Mutations in a nanobody directed at the general secretion pathway protein GspF

The nanobody covers a surface of GspF made up of the N-terminal loop, the largely acidic face of the helix that follows it, and a partly hydrophobic patch later in the chain. The target comes from an unclassified member of the Ectothiorhodospiraceae, and the sequence may be just one domain of the protein. All structures and binding effects described here are computed and would have to be confirmed by experiment.

Target sequence: MKYKNHPKSVEQYVKLVDDTLIDVEEFMACLEFDMDEPGEQLHILEPIAAVLTKMRAEMTDGSYLFGKDDLPFMDVANKLSQSLPFTQHLAVINETHIKGLDIEDD

Starting nanobody: EVKLVESGGGLVQPGGSLRLSCAASGSISILDRMGWYRQTPGKQRDLVADIYIDDLIFYGDSVKGRFTISRDNTKNTVYLQMNSLKPEDTAVYYCYGRDEGGDRYWGQGTQVTVSS

Predicted structure:
Amino acid sequence: MKYKNHPKSVEQYVKLVDDTLIDVEEFMACLEFDMDEPGEQLHILEPIAAVLTKMRAEMTDGSYLFGKDDLPFMDVANKLSQSLPFTQHLAVINETHIKGLDIEDD
Amino acid sequence: EVKLVESGGGLVQPGGSLRLSCAASGSISILDRMGWYRQTPGKQRDLVADIYIDDLIFYGDSVKGRFTISRDNTKNTVYLQMNSLKPEDTAVYYCYGRDEGGDRYWGQGTQVTVSS
Repeated sequence: MKYKNHPKSVEQYVKLVDDTLIDVEEFMACLEFDMDEPGEQLHILEPIAAVLTKMRAEMTDGSYLFGKDDLPFMDVANKLSQSLPFTQHLAVINETHIKGLDIEDD
Repeated sequence: EVKLVESGGGLVQPGGSLRLSCAASGSISILDRMGWYRQTPGKQRDLVADIYIDDLIFYGDSVKGRFTISRDNTKNTVYLQMNSLKPEDTAVYYCYGRDEGGDRYWGQGTQVTVSS
């Protein structure tokens, strides 16, 4: 069964980064309001939000470059639950960062 | 005001199929992203599937290959075709949407029960 599972244009890629950052920030805000013990998940999420924020700013000013190595958040992101709305988005953003926009669909 | 209305839930035997629908009504704003989440008692809502207006799609690991999400942008409607259903798919399924401004909308949920 074939479907589009990677962005195919700059516009799709930027939108994915935008939406993923919004999802991460909203989840962090929920943890802060539910603050019995926000600790480890908030600590994991803050670096992810920082990297996405930097990427998005670079995309706006034209300085963003595709790379050869994992984005800085991937070691931390691998600890996230797969049921969260953004865990798979982060993996796709990372793959796009490394391989560019011409990735074969599943 | 945007409202999301789910339909198509019910009781089905293991190995069976169901098709969920969710229609957005109210404001004419096109939803950038629509999707489905599910929740069992005592657990957090899990991502089942997401679809963007430009047809970028994500699936949860446990449903990949068995479920298919699609959307009809002319009706602002999202569908979930659920095949090869398992008892573990038993949950309340919630429709989810996000508009261009980033506002989130949730449906009231529809029960799916997979049991012999």

Residues are numbered sequentially along each chain, without an antibody numbering scheme. In the starting model, the binder's CDR2 lies along the target's N-terminal loop and reaches the patch around target His89, while arginines from CDR1 and CDR3 face target Asp23 and Glu26. Every mutation is in the binder. Each trial is compared with the baseline, the best design so far, which is replaced only when a trial improves on it.

1. D55E and F58Y in CDR2, with R98Y in CDR3, have a large negative predicted effect. No reliable pose emerges, so only the old contacts are known. Asp55 grazes target Lys4, Phe58 rests on target Leu16, Gln88, His89 and Val92, and Arg98 forms salt bridges with target Asp23 and Glu26. Tyrosine cannot reproduce that charge pairing, which may explain part of the loss.

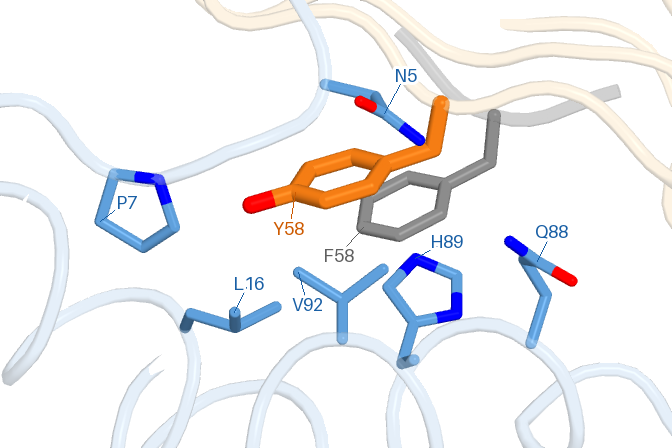
F58Y beside target Leu16, Gln88, His89 and Val92, with the old side chain gray, the new one orange and target residues blue. Throughout, dashed lines are the polar contacts of just the one model drawn; a bond that most other predictions lack is treated as absent in the text.

2. The CDR2 pair F58S and Y59F is strongly disfavored by the calculation, which cannot place the binder with confidence. Serine probably leaves the patch under Phe58 uncovered. Tyr59 touches target Tyr3 and bonds to target Gln88 through its backbone, both of which phenylalanine could in principle do.

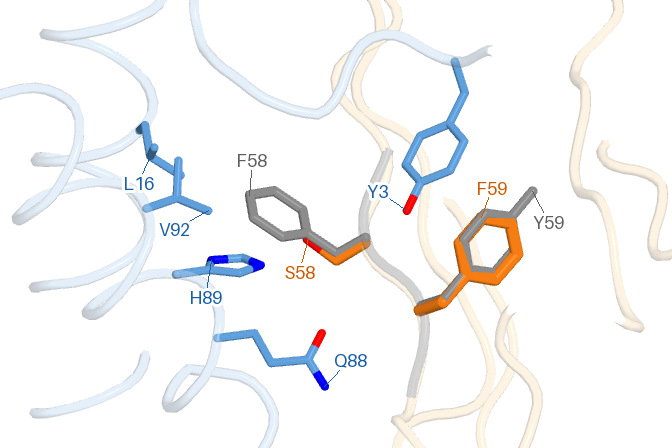
F58S and Y59F, laid onto the baseline pose, near target Tyr3, Leu16, Gln88, His89 and Val92.

3. With D55G alone, the design is superior by the score and becomes the baseline. Whereas aspartate only brushes target Lys4, glycine forms a backbone-to-backbone hydrogen bond with it. Binder Ile51 and Ser70 now pack against target Tyr3, and binder Arg71 against target Met1, although Tyr59 loses its contacts. Glycine's flexibility plausibly lets CDR2 settle closer to the target's N-terminal loop.

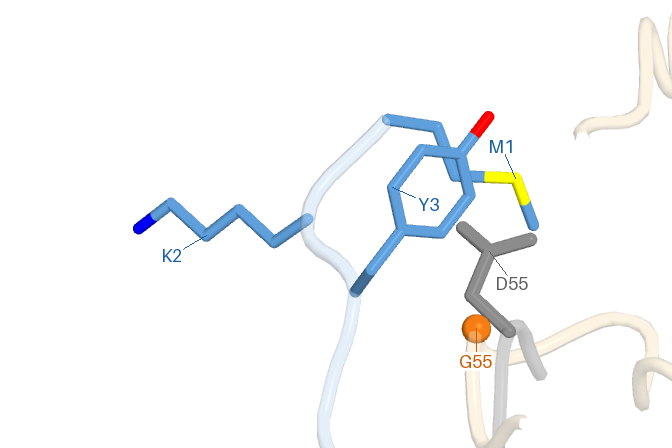
D55G beside target Met1, Lys2 and Tyr3.

4. D32G in CDR1, together with G55K and I57R, is expected to hurt greatly, and no dependable complex is modelled. The first mutation removes a salt bridge to target Lys15. The others put long, positive side chains on residues whose backbones bond to target Lys4, where crowding or repulsion could interfere.

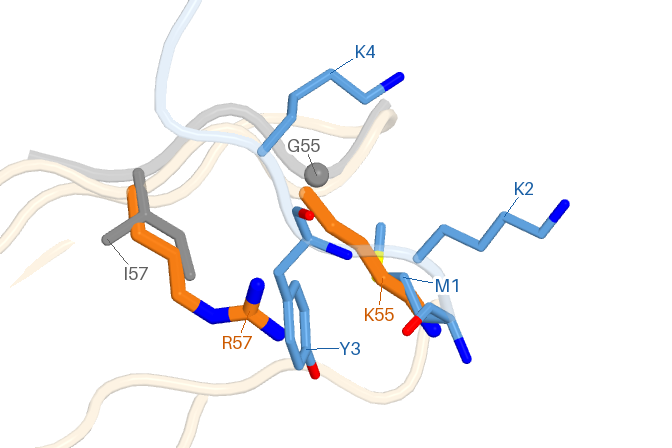
I57R and G55K, superimposed on the baseline pose, with target Met1 to Lys4.

5. Combining I53R in CDR2 with G102Y in CDR3 has a positive predicted effect, and both are carried forward. Position 53 only skims target Met1, before and after. Gly102 has no persistent contact, but tyrosine lies against target Lys15, Asp18, Asp19 and Ile22 and hydrogen-bonds to Asp18. Binder Arg98 also gains a salt bridge to Asp19. A ring with a polar tip suits this mixed surface, making Tyr102 the likelier contributor, though neither mutation is tested alone.

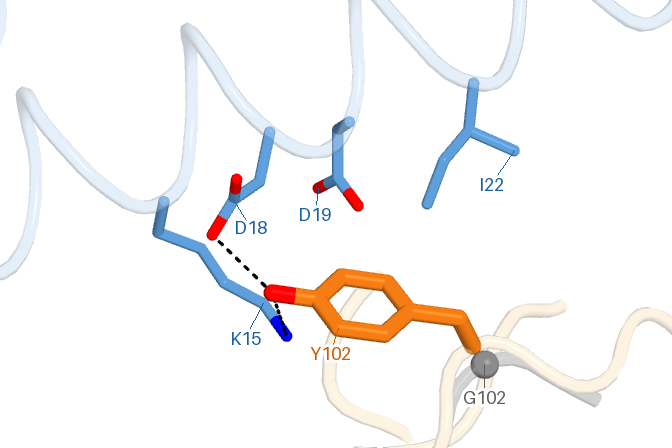
G102Y with target Lys15, Asp18, Asp19 and Ile22.

6. D32Q, F58I and the CDR3 mutation R104N together leave the prediction essentially unchanged, so the baseline stands. Gln32 gives up the salt bridge to target Lys15 and hydrogen-bonds to target Asp19, whose like charge lay close to Asp32. Ile58 keeps target Gln88, His89 and Val92 but loses Leu16. Asn104 replaces a salt bridge to target Glu26 with a hydrogen bond. Gains and losses may be cancelling.

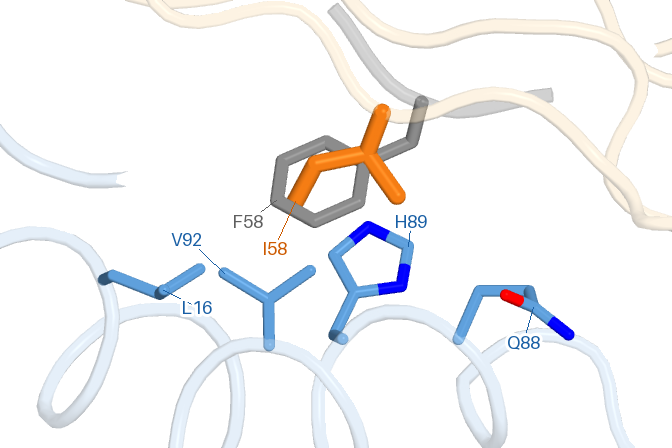
F58I with target Leu16, Gln88, His89 and Val92.

7. D32Q on its own makes the nanobody less likely to bind, by the model. Glutamine hardly reaches target Lys15, and this time it forms no bond to Asp19. Binder Arg33 also loses a hydrogen bond to target His89. The salt bridge from Asp32 thus appears to be worth more than relief from the nearby like charge.

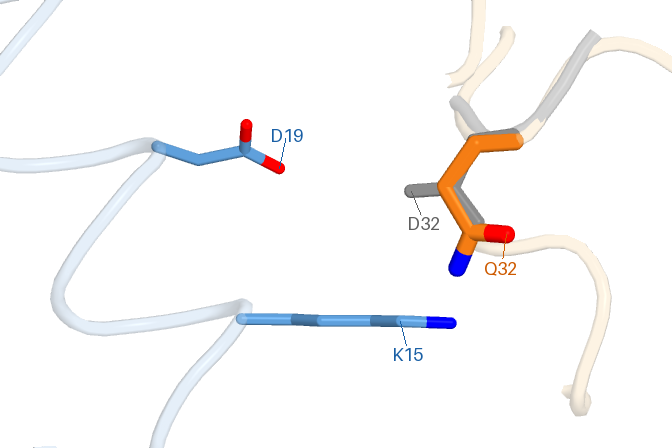
D32Q near target Lys15 and Asp19.

8. The set R53N, G55A and Y96R is far inferior by the score. Positions 53 and 96, the latter in CDR3, remain marginal to the interface. Ala55 keeps the backbone bond to target Lys4 and adds packing on target Met1 and Tyr3. Elsewhere, binder Asp54 loses its salt bridge to Lys4 and binder Asp50 its hydrogen bond to target His89. The contacts at the mutated sites do not explain so large a decline.

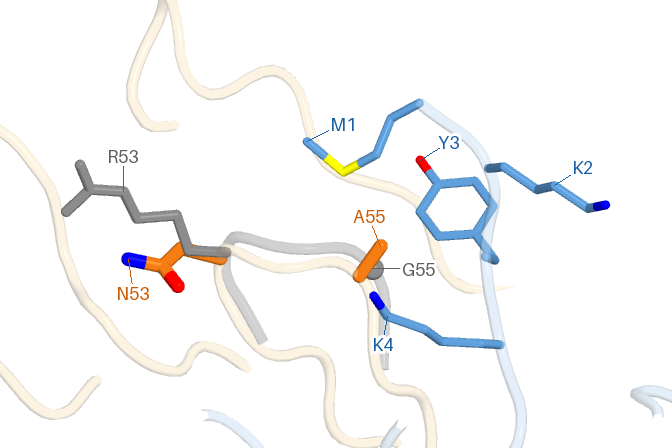
G55A and R53N alongside target Met1 to Lys4.

9. The single mutation I57T is expected to hurt. Threonine retains both the packing on target Tyr3 and the backbone pairing with target Lys4, and even adds a hydrogen bond to that backbone. The contacts alone offer no explanation, but the larger, nonpolar isoleucine may cover the Tyr3 ring better.

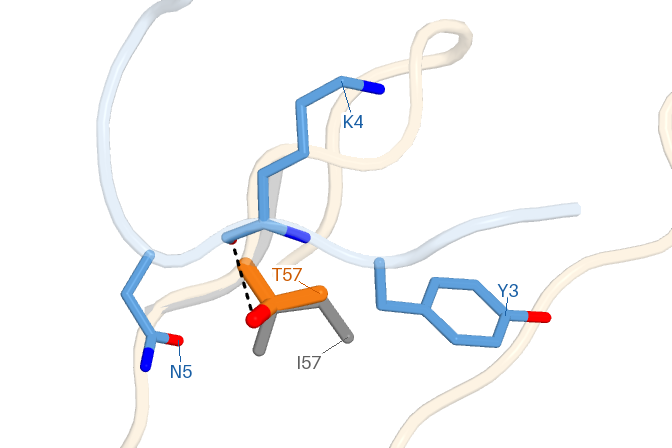
I57T with target Tyr3, Lys4 and Asn5.

10. For D54L with F58I, both in CDR2, the predicted effect is strongly negative. Leu54 loses the salt bridge to target Lys4, instead touching target Glu11 and bonding to Gln12 through the backbone, and binder Leu56 loses its packing on Lys4 and Gln12. Ile58 retains all of phenylalanine's partners and was present in the neutral trial 6, so suspicion falls on the greasy residue at polar position 54.

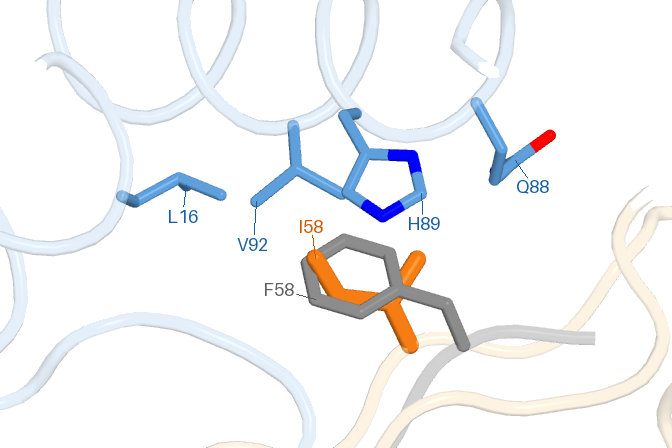
F58I among target Leu16, Gln88, His89 and Val92.

11. R98K is disfavored by the calculation, although it conserves the charge. Arginine pairs with target Asp19, Asp23 and Glu26, whereas lysine pairs with Asp23 only. The broad guanidinium group can probably span this acidic cluster in a way that a compact amino group cannot.

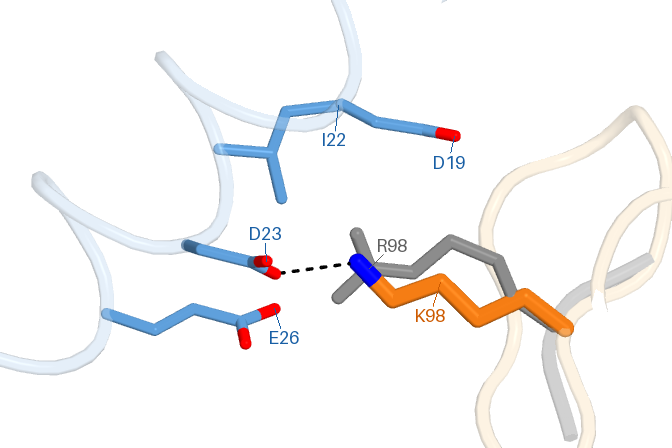
R98K facing target Asp19, Ile22, Asp23 and Glu26.

12. With D32F, L56R and I57T, the design is much less likely to bind, by the model, and its position on the target is unresolved. Phenylalanine cannot form the salt bridge to target Lys15, and I57T is already unfavorable alone. Leu56 nestles against target Lys4, Asn5, His6 and Gln12, where arginine may be too long or wrongly charged.

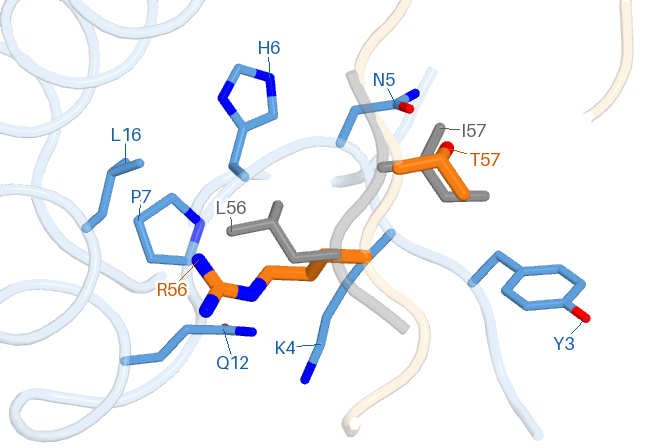
L56R and I57T, laid onto the baseline pose, near target Tyr3 to Pro7, Gln12 and Leu16.

13. I51A in CDR2 and R98P are together expected to hurt severely. Neither new residue keeps a lasting contact: alanine falls short of target Tyr3, and proline abandons target Asp19, Asp23 and Glu26. Binder Arg104 picks up a salt bridge to Asp23, apparently without making up the deficit.

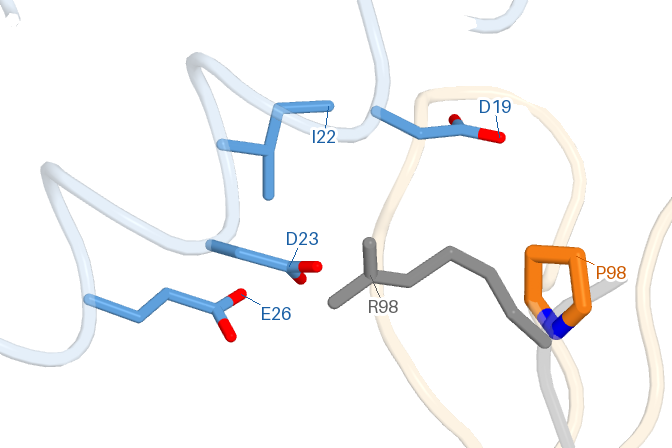
R98P opposite target Asp19, Ile22, Asp23 and Glu26.

14. The combination D32Q, L56E and Y102I scores as markedly inferior and yields no trustworthy pose. Besides repeating the unfavorable glutamine, it places a charge where Leu56 packs against the target's N-terminal loop and removes the hydroxyl with which Tyr102 can bond to target Asp18. Their separate costs are unknown.

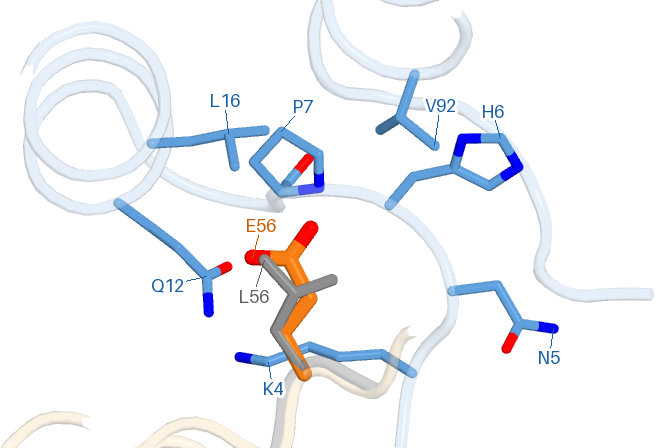
L56E, superimposed on the baseline pose, with target Lys4 to Pro7, Gln12, Leu16 and Val92.

15. F58M, paired with D99T in CDR3, is heavily disfavored by the calculation, leaving the binding mode uncertain. Asp99 makes only glancing contact with target Lys15, though it might help shape its own loop. Flexible methionine may fit the patch around target His89 less well than phenylalanine, but the cause remains open.

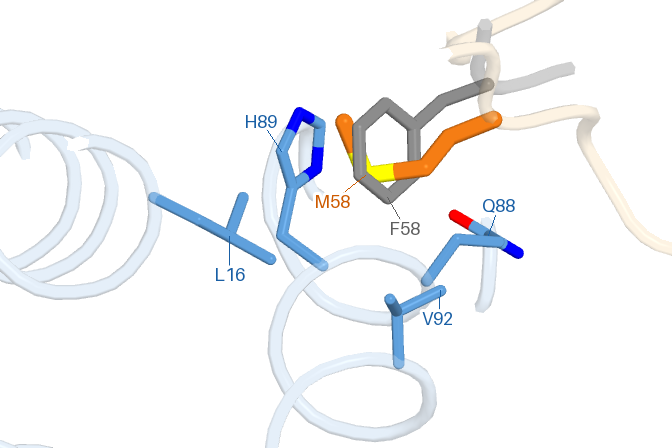
F58M near target Leu16, Gln88, His89 and Val92.

16. F58I with the CDR3 mutations E100D and R104G is favored by the calculation and forms the new baseline. Ile58 holds target Gln88, His89 and Val92 but releases Leu16. Binder Tyr52 now packs on target Leu16 and Lys15, and framework Leu47 on His89. Position 100 loses a faint contact with Lys15, and position 104 its salt bridge to target Glu26. The smaller residue at 58 may let its neighbors close in, but Leu47 makes the same gain in trials 6 and 10, which do not improve, so the benefit belongs to the set as a whole.

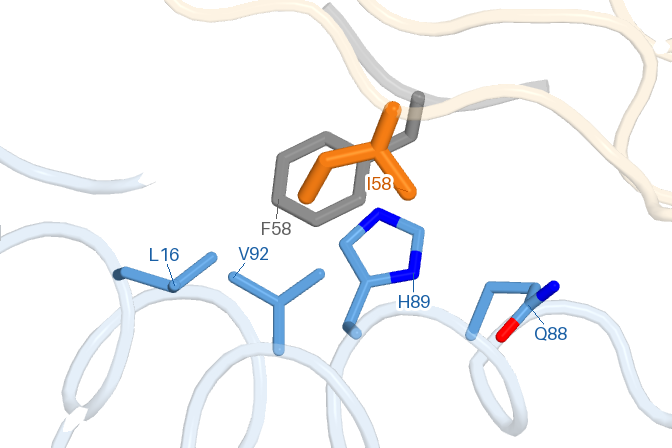
F58I against target Leu16, Gln88, His89 and Val92.

17. R33I in CDR1 and R53M have a sharply negative predicted effect, with no credible placement of the binder. Arg53 is only in fleeting contact with target Met1, whereas Arg33 forms a salt bridge with target Asp23. Replacing that charge with a hydrocarbon beside the acidic helix seems the more probable cause.

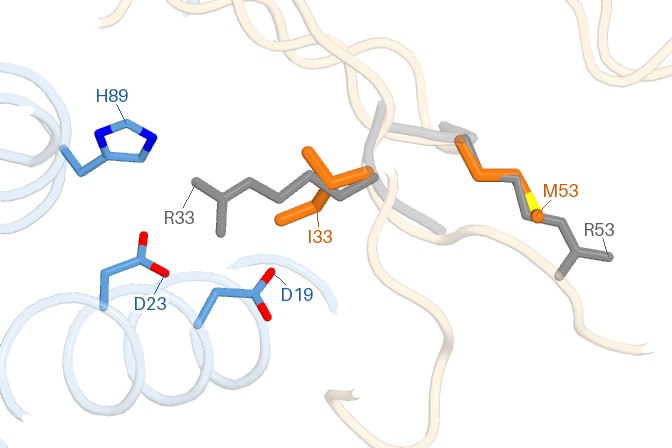
R33I and R53M, laid onto the baseline pose, with target Asp19, Asp23 and His89.

18. Y52W, R98K and Y102W make the design far less likely to bind, by the model, and again no pose can be trusted. Tyr52 and Tyr102 pack along the target helix and hydrogen-bond to its Asp19 and Asp18, respectively. Tryptophan is bulkier and lacks their hydroxyl, so it may disturb both sites, adding to the cost of R98K seen in trial 11.

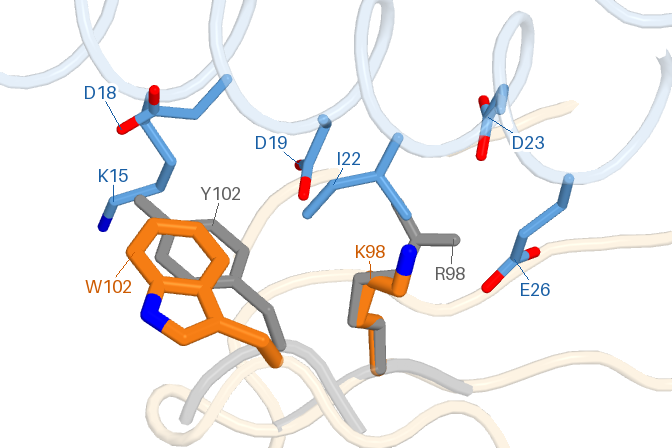
Y102W and R98K, superimposed on the baseline pose, near target Lys15, Asp18, Asp19, Ile22, Asp23 and Glu26.

The best design overall is that of trial 16, carrying I53R, D55G, F58I, E100D, G102Y and R104G. It is far superior to the starting nanobody by the score, and its interface is predicted with confidence.

Final nanobody: EVKLVESGGGLVQPGGSLRLSCAASGSISILDRMGWYRQTPGKQRDLVADIYRDGLIIYGDSVKGRFTISRDNTKNTVYLQMNSLKPEDTAVYYCYGRDDGYDGYWGQGTQVTVSS

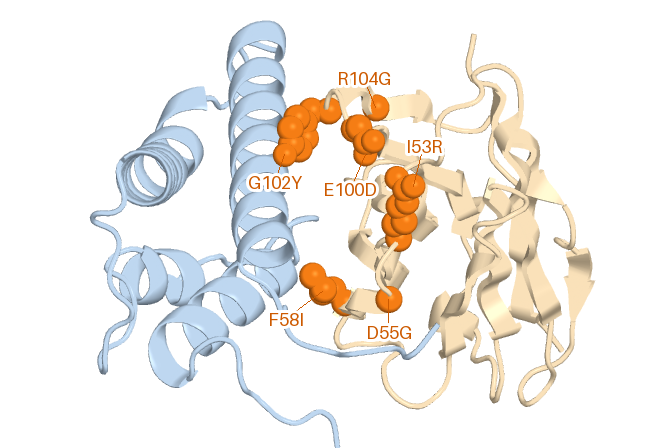
The final complex, with the target pale blue, the binder pale orange and side chains that differ from the start as orange spheres.

Along the target's acidic helix, the predictions favor arginine at binder position 98 and aspartate at 32, opposite target Lys15. Evidence from combined mutations also supports Arg33 and tyrosines at 52 and 102, which both pack and hydrogen-bond, while Arg104 appears dispensable. At the target's N-terminal loop, they favor backbone pairing with Lys4 through glycine at 55 and isoleucine at 57, with Ile51, Asp54 and Leu56 best retained on less direct evidence. The patch around target His89 accepts phenylalanine or isoleucine at 58. The calculations argue against removing the charges at 32, 33, 54 and 98, introducing charge at 55 to 57, or assuming that a similar side chain, such as lysine for Arg98 or threonine for Ile57, will serve equally well.